The binder covers a surface of a bacterial BrnT family toxin made up of several β-strands, a loop bearing acidic side chains, and two flanking helices. The starting design was a 92-residue helical minibinder.

Target sequence: MRFEWDPGKATANLKKHGVSFEEAKTVFYDEFAVQFFDDAHSGQEDRFIMLGMSSEANLLVVCHCEREGEDVVRIISARKATKSETRHYSGG

Starting binder sequence: MMKSYNEYMKEESGYSASELAALARELAENAGSLEEAIENAIKVMKEKGISMDSAFYYIMDMIDEVFAEKFGEEYVEVINYPALLEEAKKLQ

Predicted complex (target, then binder):
């Protein structure tokens, strides 16, 4: 599994949400993460939303798409989950 | 697909992700600035009773995306969305 992102978006996301894309990618190794299909962005490529735990023990919401037949994950945005959103993460 | 974000968001906010995305696009296209679009989005959320939670972030990310498409990534101003959310909750 490989990761990619637009560096400009990563910089903006860190300023806007306080989360680096380097941290966001670690959510994809959380076996308990919950994935959603983002119906609103189902245009040229499918978009997904991942609710999962980062390597720094932060629960994150990561918007992403998949490239090259699911071999590449493109990170679009990331933020910390709200208190309400934590109810949807079981952790096992 | 595991779960639909439309269904998740409808349970959380009363509106599907698709409905929130359409609202955000309209607000962004009708505004003369990013600040105006965001201010109007907060007003509409309060008028419709949309919870200042996951829907807030979804709307803000869509507004940012529309402005970035129209004016380029460097146009997007730095706004601390967690701080803005807390201020918006106080403005009853």
């Amino acid at each position: 599994m490989r990761f990619e992102w637009d560096p400009g978006k990563a910089t903006a996301n860190l300023k806007k949400h306080g989360v680096s894309f380097e941290e966001a990618k670690t959510v994809f190794y959380d076996e308990f993460a919950v994935q959603f299909f983002d119906d609103a962005h189902s245009g040229q490529e499918d978009r997904f939303i991942m609710l999962g735990m980062s390597s720094e023990a932060n629960l994150l919401v990561v918007c992403h798409c998949e490239r090259e037949g699911e071999d590449v994950v493109r990170i679009i945005s990331a933020r910390k989950a709200t208190k309400s959103e934590t109810r949807h993460y079981s952790g096992g | 697909m595991m779960k639909s974000y439309n269904e998740y968001m409808k349970e959380e906010s009363g509106y599907s992700a698709s409905e929130l995305a359409a609202l955000a696009r309209e607000l962004a296209e009708n505004a003369g600035s990013l600040e105006e679009a965001i201010e109007n989005a907060i007003k509409v959320m309060k008028e419709k009773g949309i919870s200042m939670d996951s829907a807030f972030y979804y709307i803000m990310d869509m507004i940012d995306e529309v402005f970035a498409e129209k004016f380029g990534e460097e146009y997007v101003e730095v706004i601390n969305y967690p701080a803005l959310l807390e201020e918006a909750k106080k403005l009853q």

Every structure and binding outcome described here was predicted by computation, and none was measured. Each mutant was built on and compared with the reference, the best binder up to that point.

## Mutant 1

Y8F+A21Y+L85A came out ahead of the starting design in the prediction and became the reference. Without its hydroxyl, Phe8 still lay against target Phe36 and His88 and added Glu85. Ala21 had only grazed target Ala40, whereas the larger Tyr21 covered both Ala40 and His41. Binder position 85 stayed off the interface, and Ser54 gained a hydrogen bond to target Glu85. Broader aromatic packing may explain the gain, although no substitution was isolated.

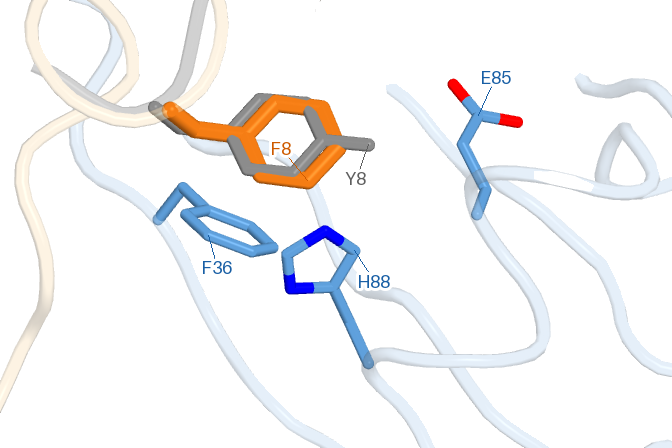
Y8F beside target Phe36, Glu85 and His88, with the old side chain gray, the new one orange and target residues blue. Throughout, dashed lines are the polar contacts of just the one model drawn; the description keeps to bonds found in a majority of the models.

## Mutant 2

D61Y+M62N was predicted to improve binding, and both substitutions were kept. In binder helix 4, Asp61 had hydrogen-bonded to target His17 and Ser77. Tyr61 instead rested against target His41, Cys63, Ile76 and Ser77 and hydrogen-bonded to Arg47. A ring with a polar tip plausibly suits this partly nonpolar patch. Next to it, Asn62 replaced methionine packing on target His41 with a hydrogen bond.

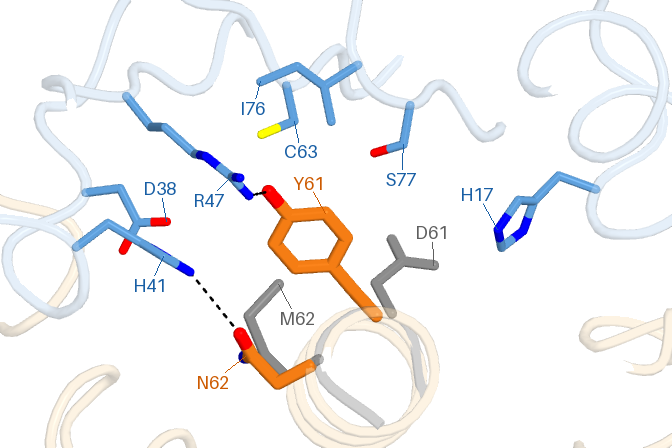
D61Y+M62N among target His17, Asp38, His41, Arg47, Cys63, Ile76 and Ser77.

## Mutant 3

M2V+Y61D+P82A fell behind in the prediction and was discarded. Val2 preserved the contacts with target Gln35, Phe36, Phe37 and Phe48. Asp61 traded the tyrosine's packing and its bond to target Arg47 for hydrogen bonds to His17 and Ser77, while Ala82 lost the proline's contact with target His17. These losses apparently outweighed gains elsewhere, including a backbone hydrogen bond between binder Lys3 and target Gln35.

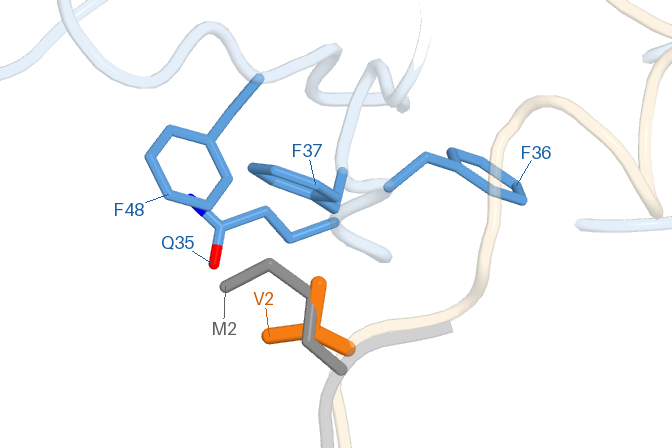
M2V with target Gln35, Phe36, Phe37 and Phe48.

## Mutant 4

The prediction put E35K+F67I ahead, making it the new reference. Neither position touched the target consistently, before or after. A close approach between two acids, binder Glu73 and target Asp6, disappeared. This may have eased repulsion, but direct contacts do not explain the result.

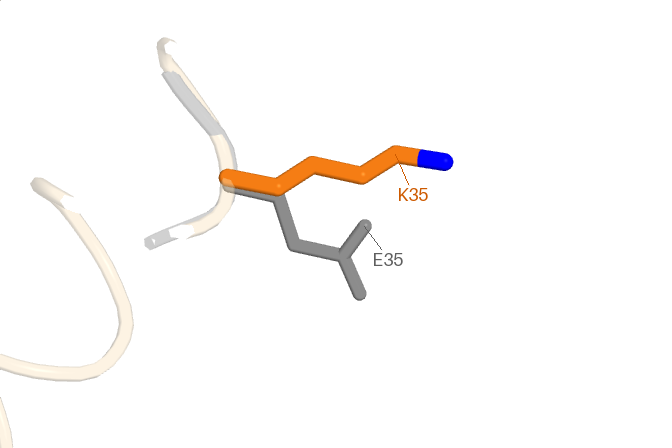
E35K, with no target residue near enough to draw.

## Mutant 5

S18N+E77K+A83E was predicted to impair binding and was not kept. Ser18 had skimmed target Asp39 and Ala40, and Asn18 formed a hydrogen bond to the Ala40 backbone. Lys77 came into marginal contact with target Ala12, Lys15 and Lys16, while binder position 83 remained off the interface. Replacing an acid with a lysine near two target lysines may have cost more than the new bond supplied.

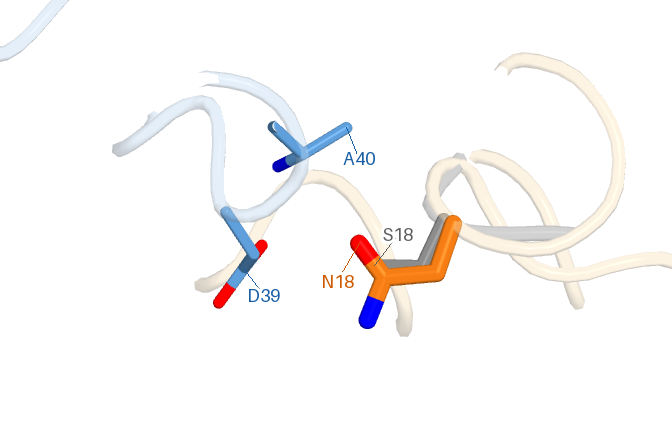
S18N next to target Asp39 and Ala40.

## Mutant 6

With G32S+P82A, the design came out behind in the prediction, so the reference stood. Binder position 32 had no lasting target contact in either form. Ala82 only brushed target Lys16, whereas the proline ring had lain against His17, and binder Asp53 stopped packing against target Thr82. The reduced packing is a plausible cause.

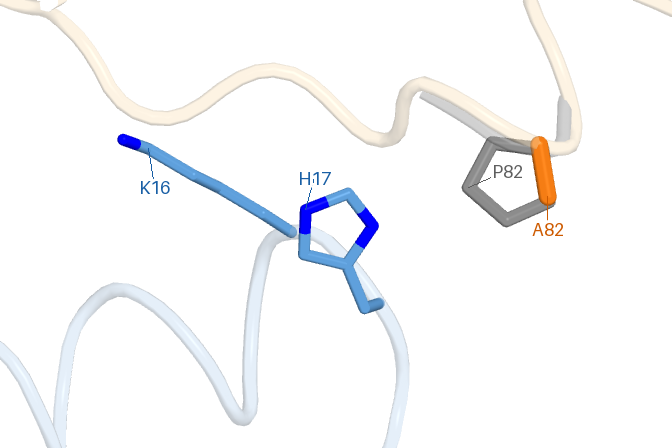
P82A near target Lys16 and His17.

## Mutant 7

M2V+V66F left predicted binding about unchanged and was not adopted. Though shorter than methionine, Val2 reached the same target residues, Gln35, Phe36, Phe37 and Phe48. Binder position 66 stayed outside the interface. This aromatic-rich patch seems to accept either hydrophobic side chain.

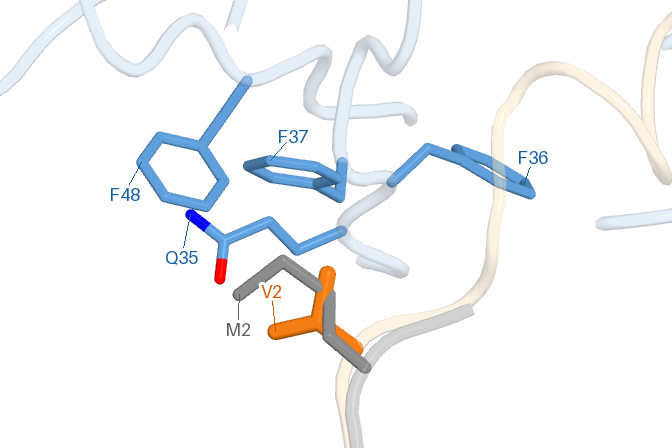
M2V against target Gln35, Phe36, Phe37 and Phe48.

## Mutant 8

Y21F+Y58R+N62M came out far behind in the prediction and was dropped. Phe21 kept target Ala40 but lost His41, and Met62 gave up the hydrogen bond to that same histidine. Arg58 formed a salt bridge with target Asp38 in place of the tyrosine's hydrogen bond and packing. Binder Tyr61 also lost contact with target Ile76 and Ser77. The new charge pair apparently could not offset a looser fit across the loop and strand.

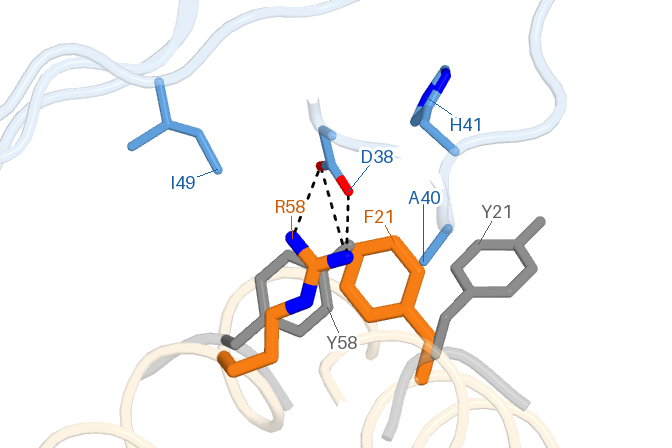
Y58R and Y21F with target Asp38, Ala40, His41 and Ile49.

## Mutant 9

S4Y+N6R+A17L impaired predicted binding, leaving the reference in place. Ser4 and Asn6 had both hydrogen-bonded to target Asp39. Tyr4 instead leaned on target Phe37, Arg6 formed a salt bridge with Asp39, and Leu17 reached Asp38 and Ala40, where alanine had hardly touched. Binder Met2 lost target Gln35, Phe36 and Phe48, suggesting that the bulkier residues disturbed the fit of the binder's N-terminus.

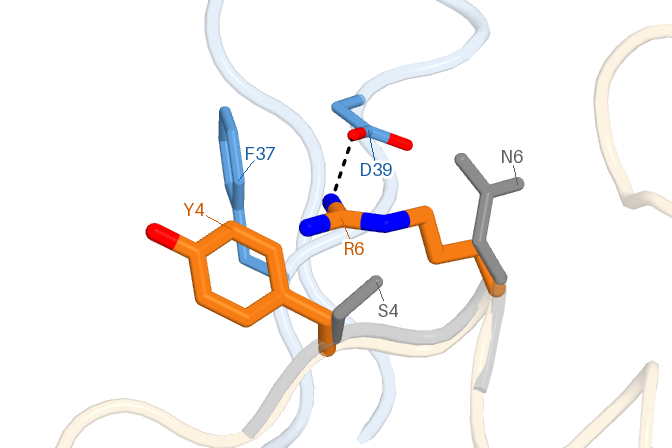
S4Y and N6R beside target Phe37 and Asp39.

## Mutant 10

V76L+P82A was predicted to impair binding severely and was rejected. Leu76 lost the valine's faint contact with target Lys16, and Ala82 again failed to replace the proline against target His17. Binder Glu73 also returned to the vicinity of the like-charged target Asp6. The recurring setbacks with P82A implicate the proline, although that substitution was never tested alone.

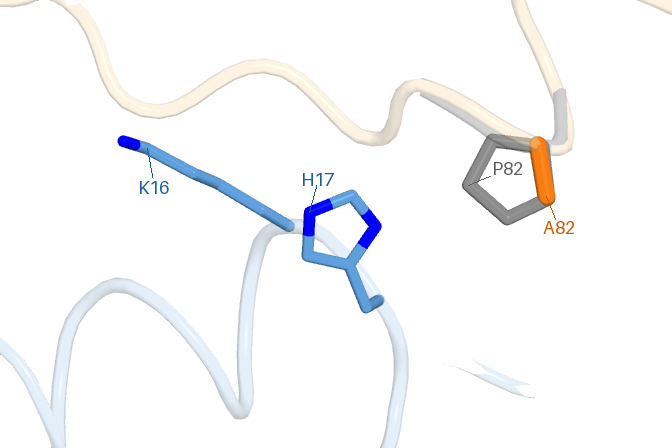
P82A alongside target Lys16 and His17.

## Mutant 11

The prediction placed N80Y+P82W behind the reference, which was retained. Asn80 had scarcely met the target, whereas Tyr80 lay against target Lys16 and His17 and hydrogen-bonded to the latter. Trp82, however, made no stable contact. Binder Tyr81 lost its backbone hydrogen bond to target Lys16, Val78 left target Lys15, and Phe8 left target Glu85. Proline may help by shaping the local backbone, a role that a larger ring would not fill.

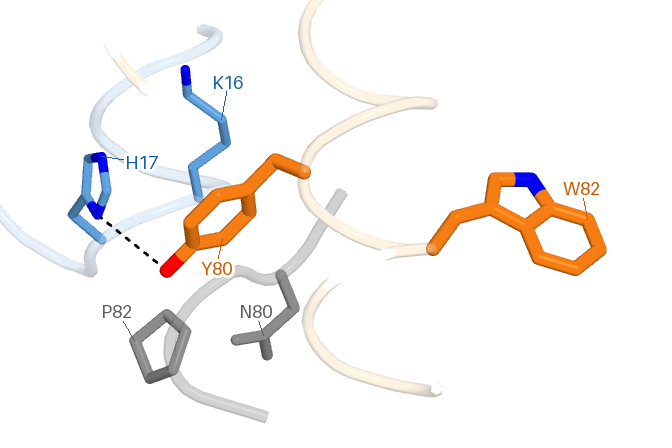
N80Y+P82W with target Lys16 and His17, the old binder overlaid on the new pose.

## Mutant 12

K3I+A17V came out behind in the prediction and was set aside. Like the lysine, Ile3 contacted target Phe36 and paired with the Phe37 backbone, and it added a backbone hydrogen bond to Gln35. Val17, like the alanine, only skirted the target loop around Ala40. The contacts do not account for this decline.

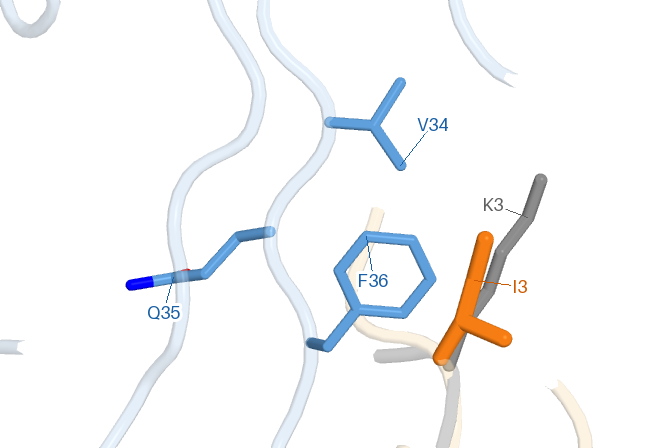
K3I near target Val34, Gln35 and Phe36.

## Mutant 13

The single substitution I38A was predicted to improve binding and was carried forward. Neither side chain at this position in binder helix 3 engaged the target, and binder Glu73 actually lost a salt bridge to target Lys9. The benefit was presumably indirect, perhaps arising from how the binder's helices settled together.

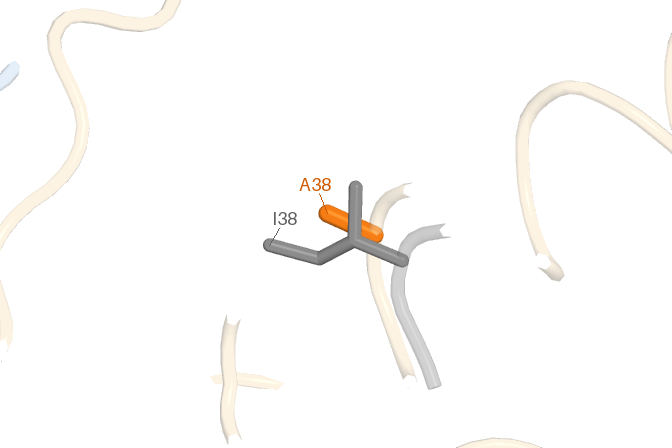
I38A, with no target residue close enough to show.

## Mutant 14

Y58F+D64E fell behind the new reference in the prediction and was not retained. Lacking the hydroxyl, Phe58 lost the hydrogen bond to target Asp38 and made only glancing contact with Asp38 and Ala40. Glu64 preserved the salt bridge to target Lys16 and added packing there, so the missing hydroxyl seems the likelier cause.

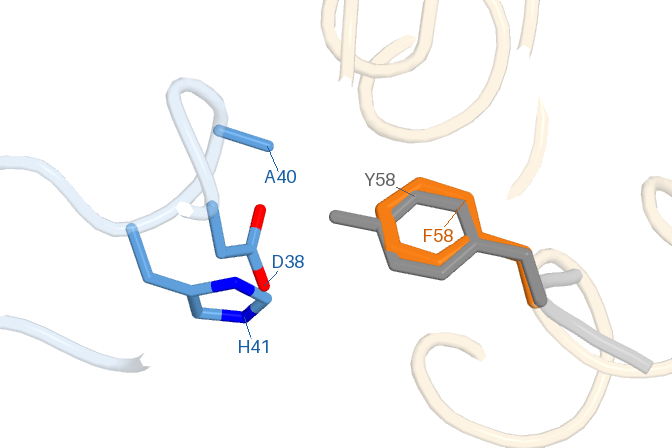
Y58F with target Asp38, Ala40 and His41.

## Mutant 15

N6H+S18I was predicted to impair binding and was discarded. His6 maintained the asparagine's packing and backbone hydrogen bond with target Asp39, while Ile18 pressed more closely than serine on target Asp39 and Ala40. Covering an acid with a nonpolar group may be costly, but the contacts offer no clear explanation.

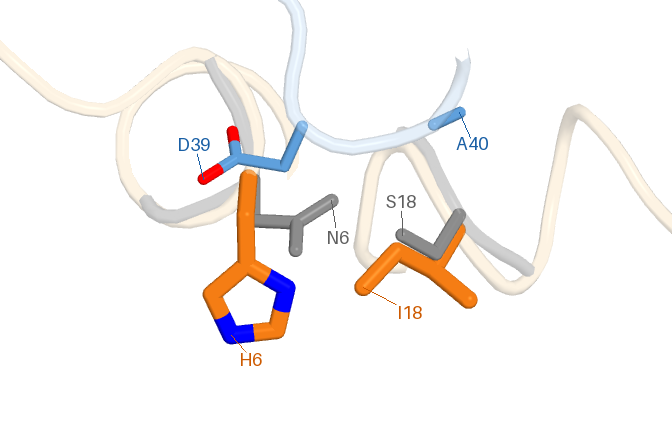
N6H+S18I beside target Asp39 and Ala40.

## Mutant 16

L23M+A41R landed far behind in the prediction and was not kept. Neither position, in binder helices 2 and 3, contacted the target steadily before or after. Even so, binder Asp53 lost its hydrogen bond to target Thr82, and target Lys16 lost both the packing of binder Val78 and the backbone bond from Tyr81. The substitutions may have disturbed the fold that positions these residues.

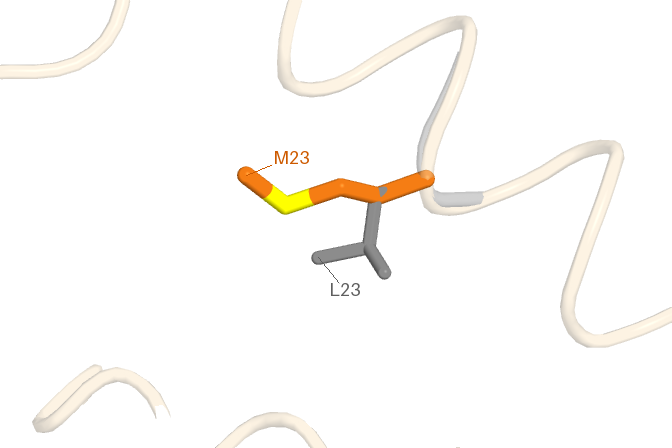
L23M, with no target residue within drawing range.

## The resulting design

Mutant 13 was the best design overall and came out far ahead of the start in the prediction, with a confidently modelled interface. It carried Y8F+A21Y+E35K+I38A+D61Y+M62N+F67I+L85A.

Final binder sequence: MMKSYNEFMKEESGYSASELYALARELAENAGSLKEAAENAIKVMKEKGISMDSAFYYIMYNIDEVIAEKFGEEYVEVINYPALAEEAKKLQ

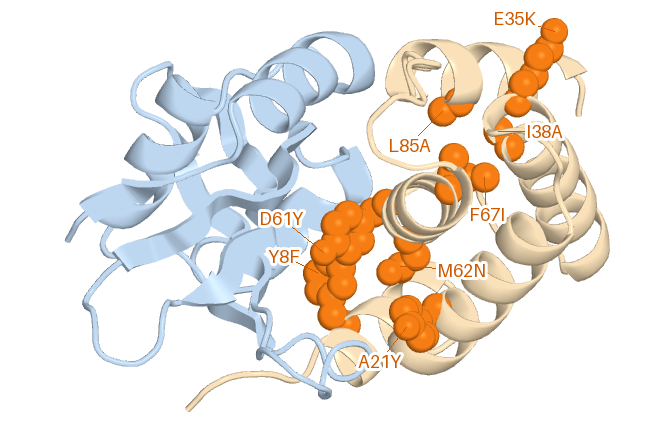
The final complex, with the target pale blue, the binder pale orange and side chains that differ from the start as orange spheres.

The predictions favor a binder that pairs its backbone with target Phe37, through Lys3 and Tyr5, and covers target Phe36 with methionine or valine at position 2 and aromatic rings at 5 and 8. Along the target's Asp38 to His41 loop, they favor compact hydrogen-bonding residues at binder positions 4, 6 and 62 and tyrosines at 21 and 58. Tyrosine is also preferred at 61, where it covers target Cys63, Ile76 and Ser77 and bonds to Arg47.

Around this center, the modelled interface uses acids at binder positions 64 and 65 for target Lys16 and Arg47, and polar residues at 12, 53 and 54 for the target's Thr82 to His88 stretch. Binder Val78, Tyr81 and Pro82 fit against the target's Lys15 to His17 segment.

Changes to avoid, all inferred from combined substitutions, include replacing binder Tyr58, Tyr61 or Pro82, giving up contacts with target His41, crowding target Asp39, and adding positive charge near target Lys15 and Lys16. Extra contacts alone did not ensure better predicted binding, and substitutions away from the interface moved it in both directions.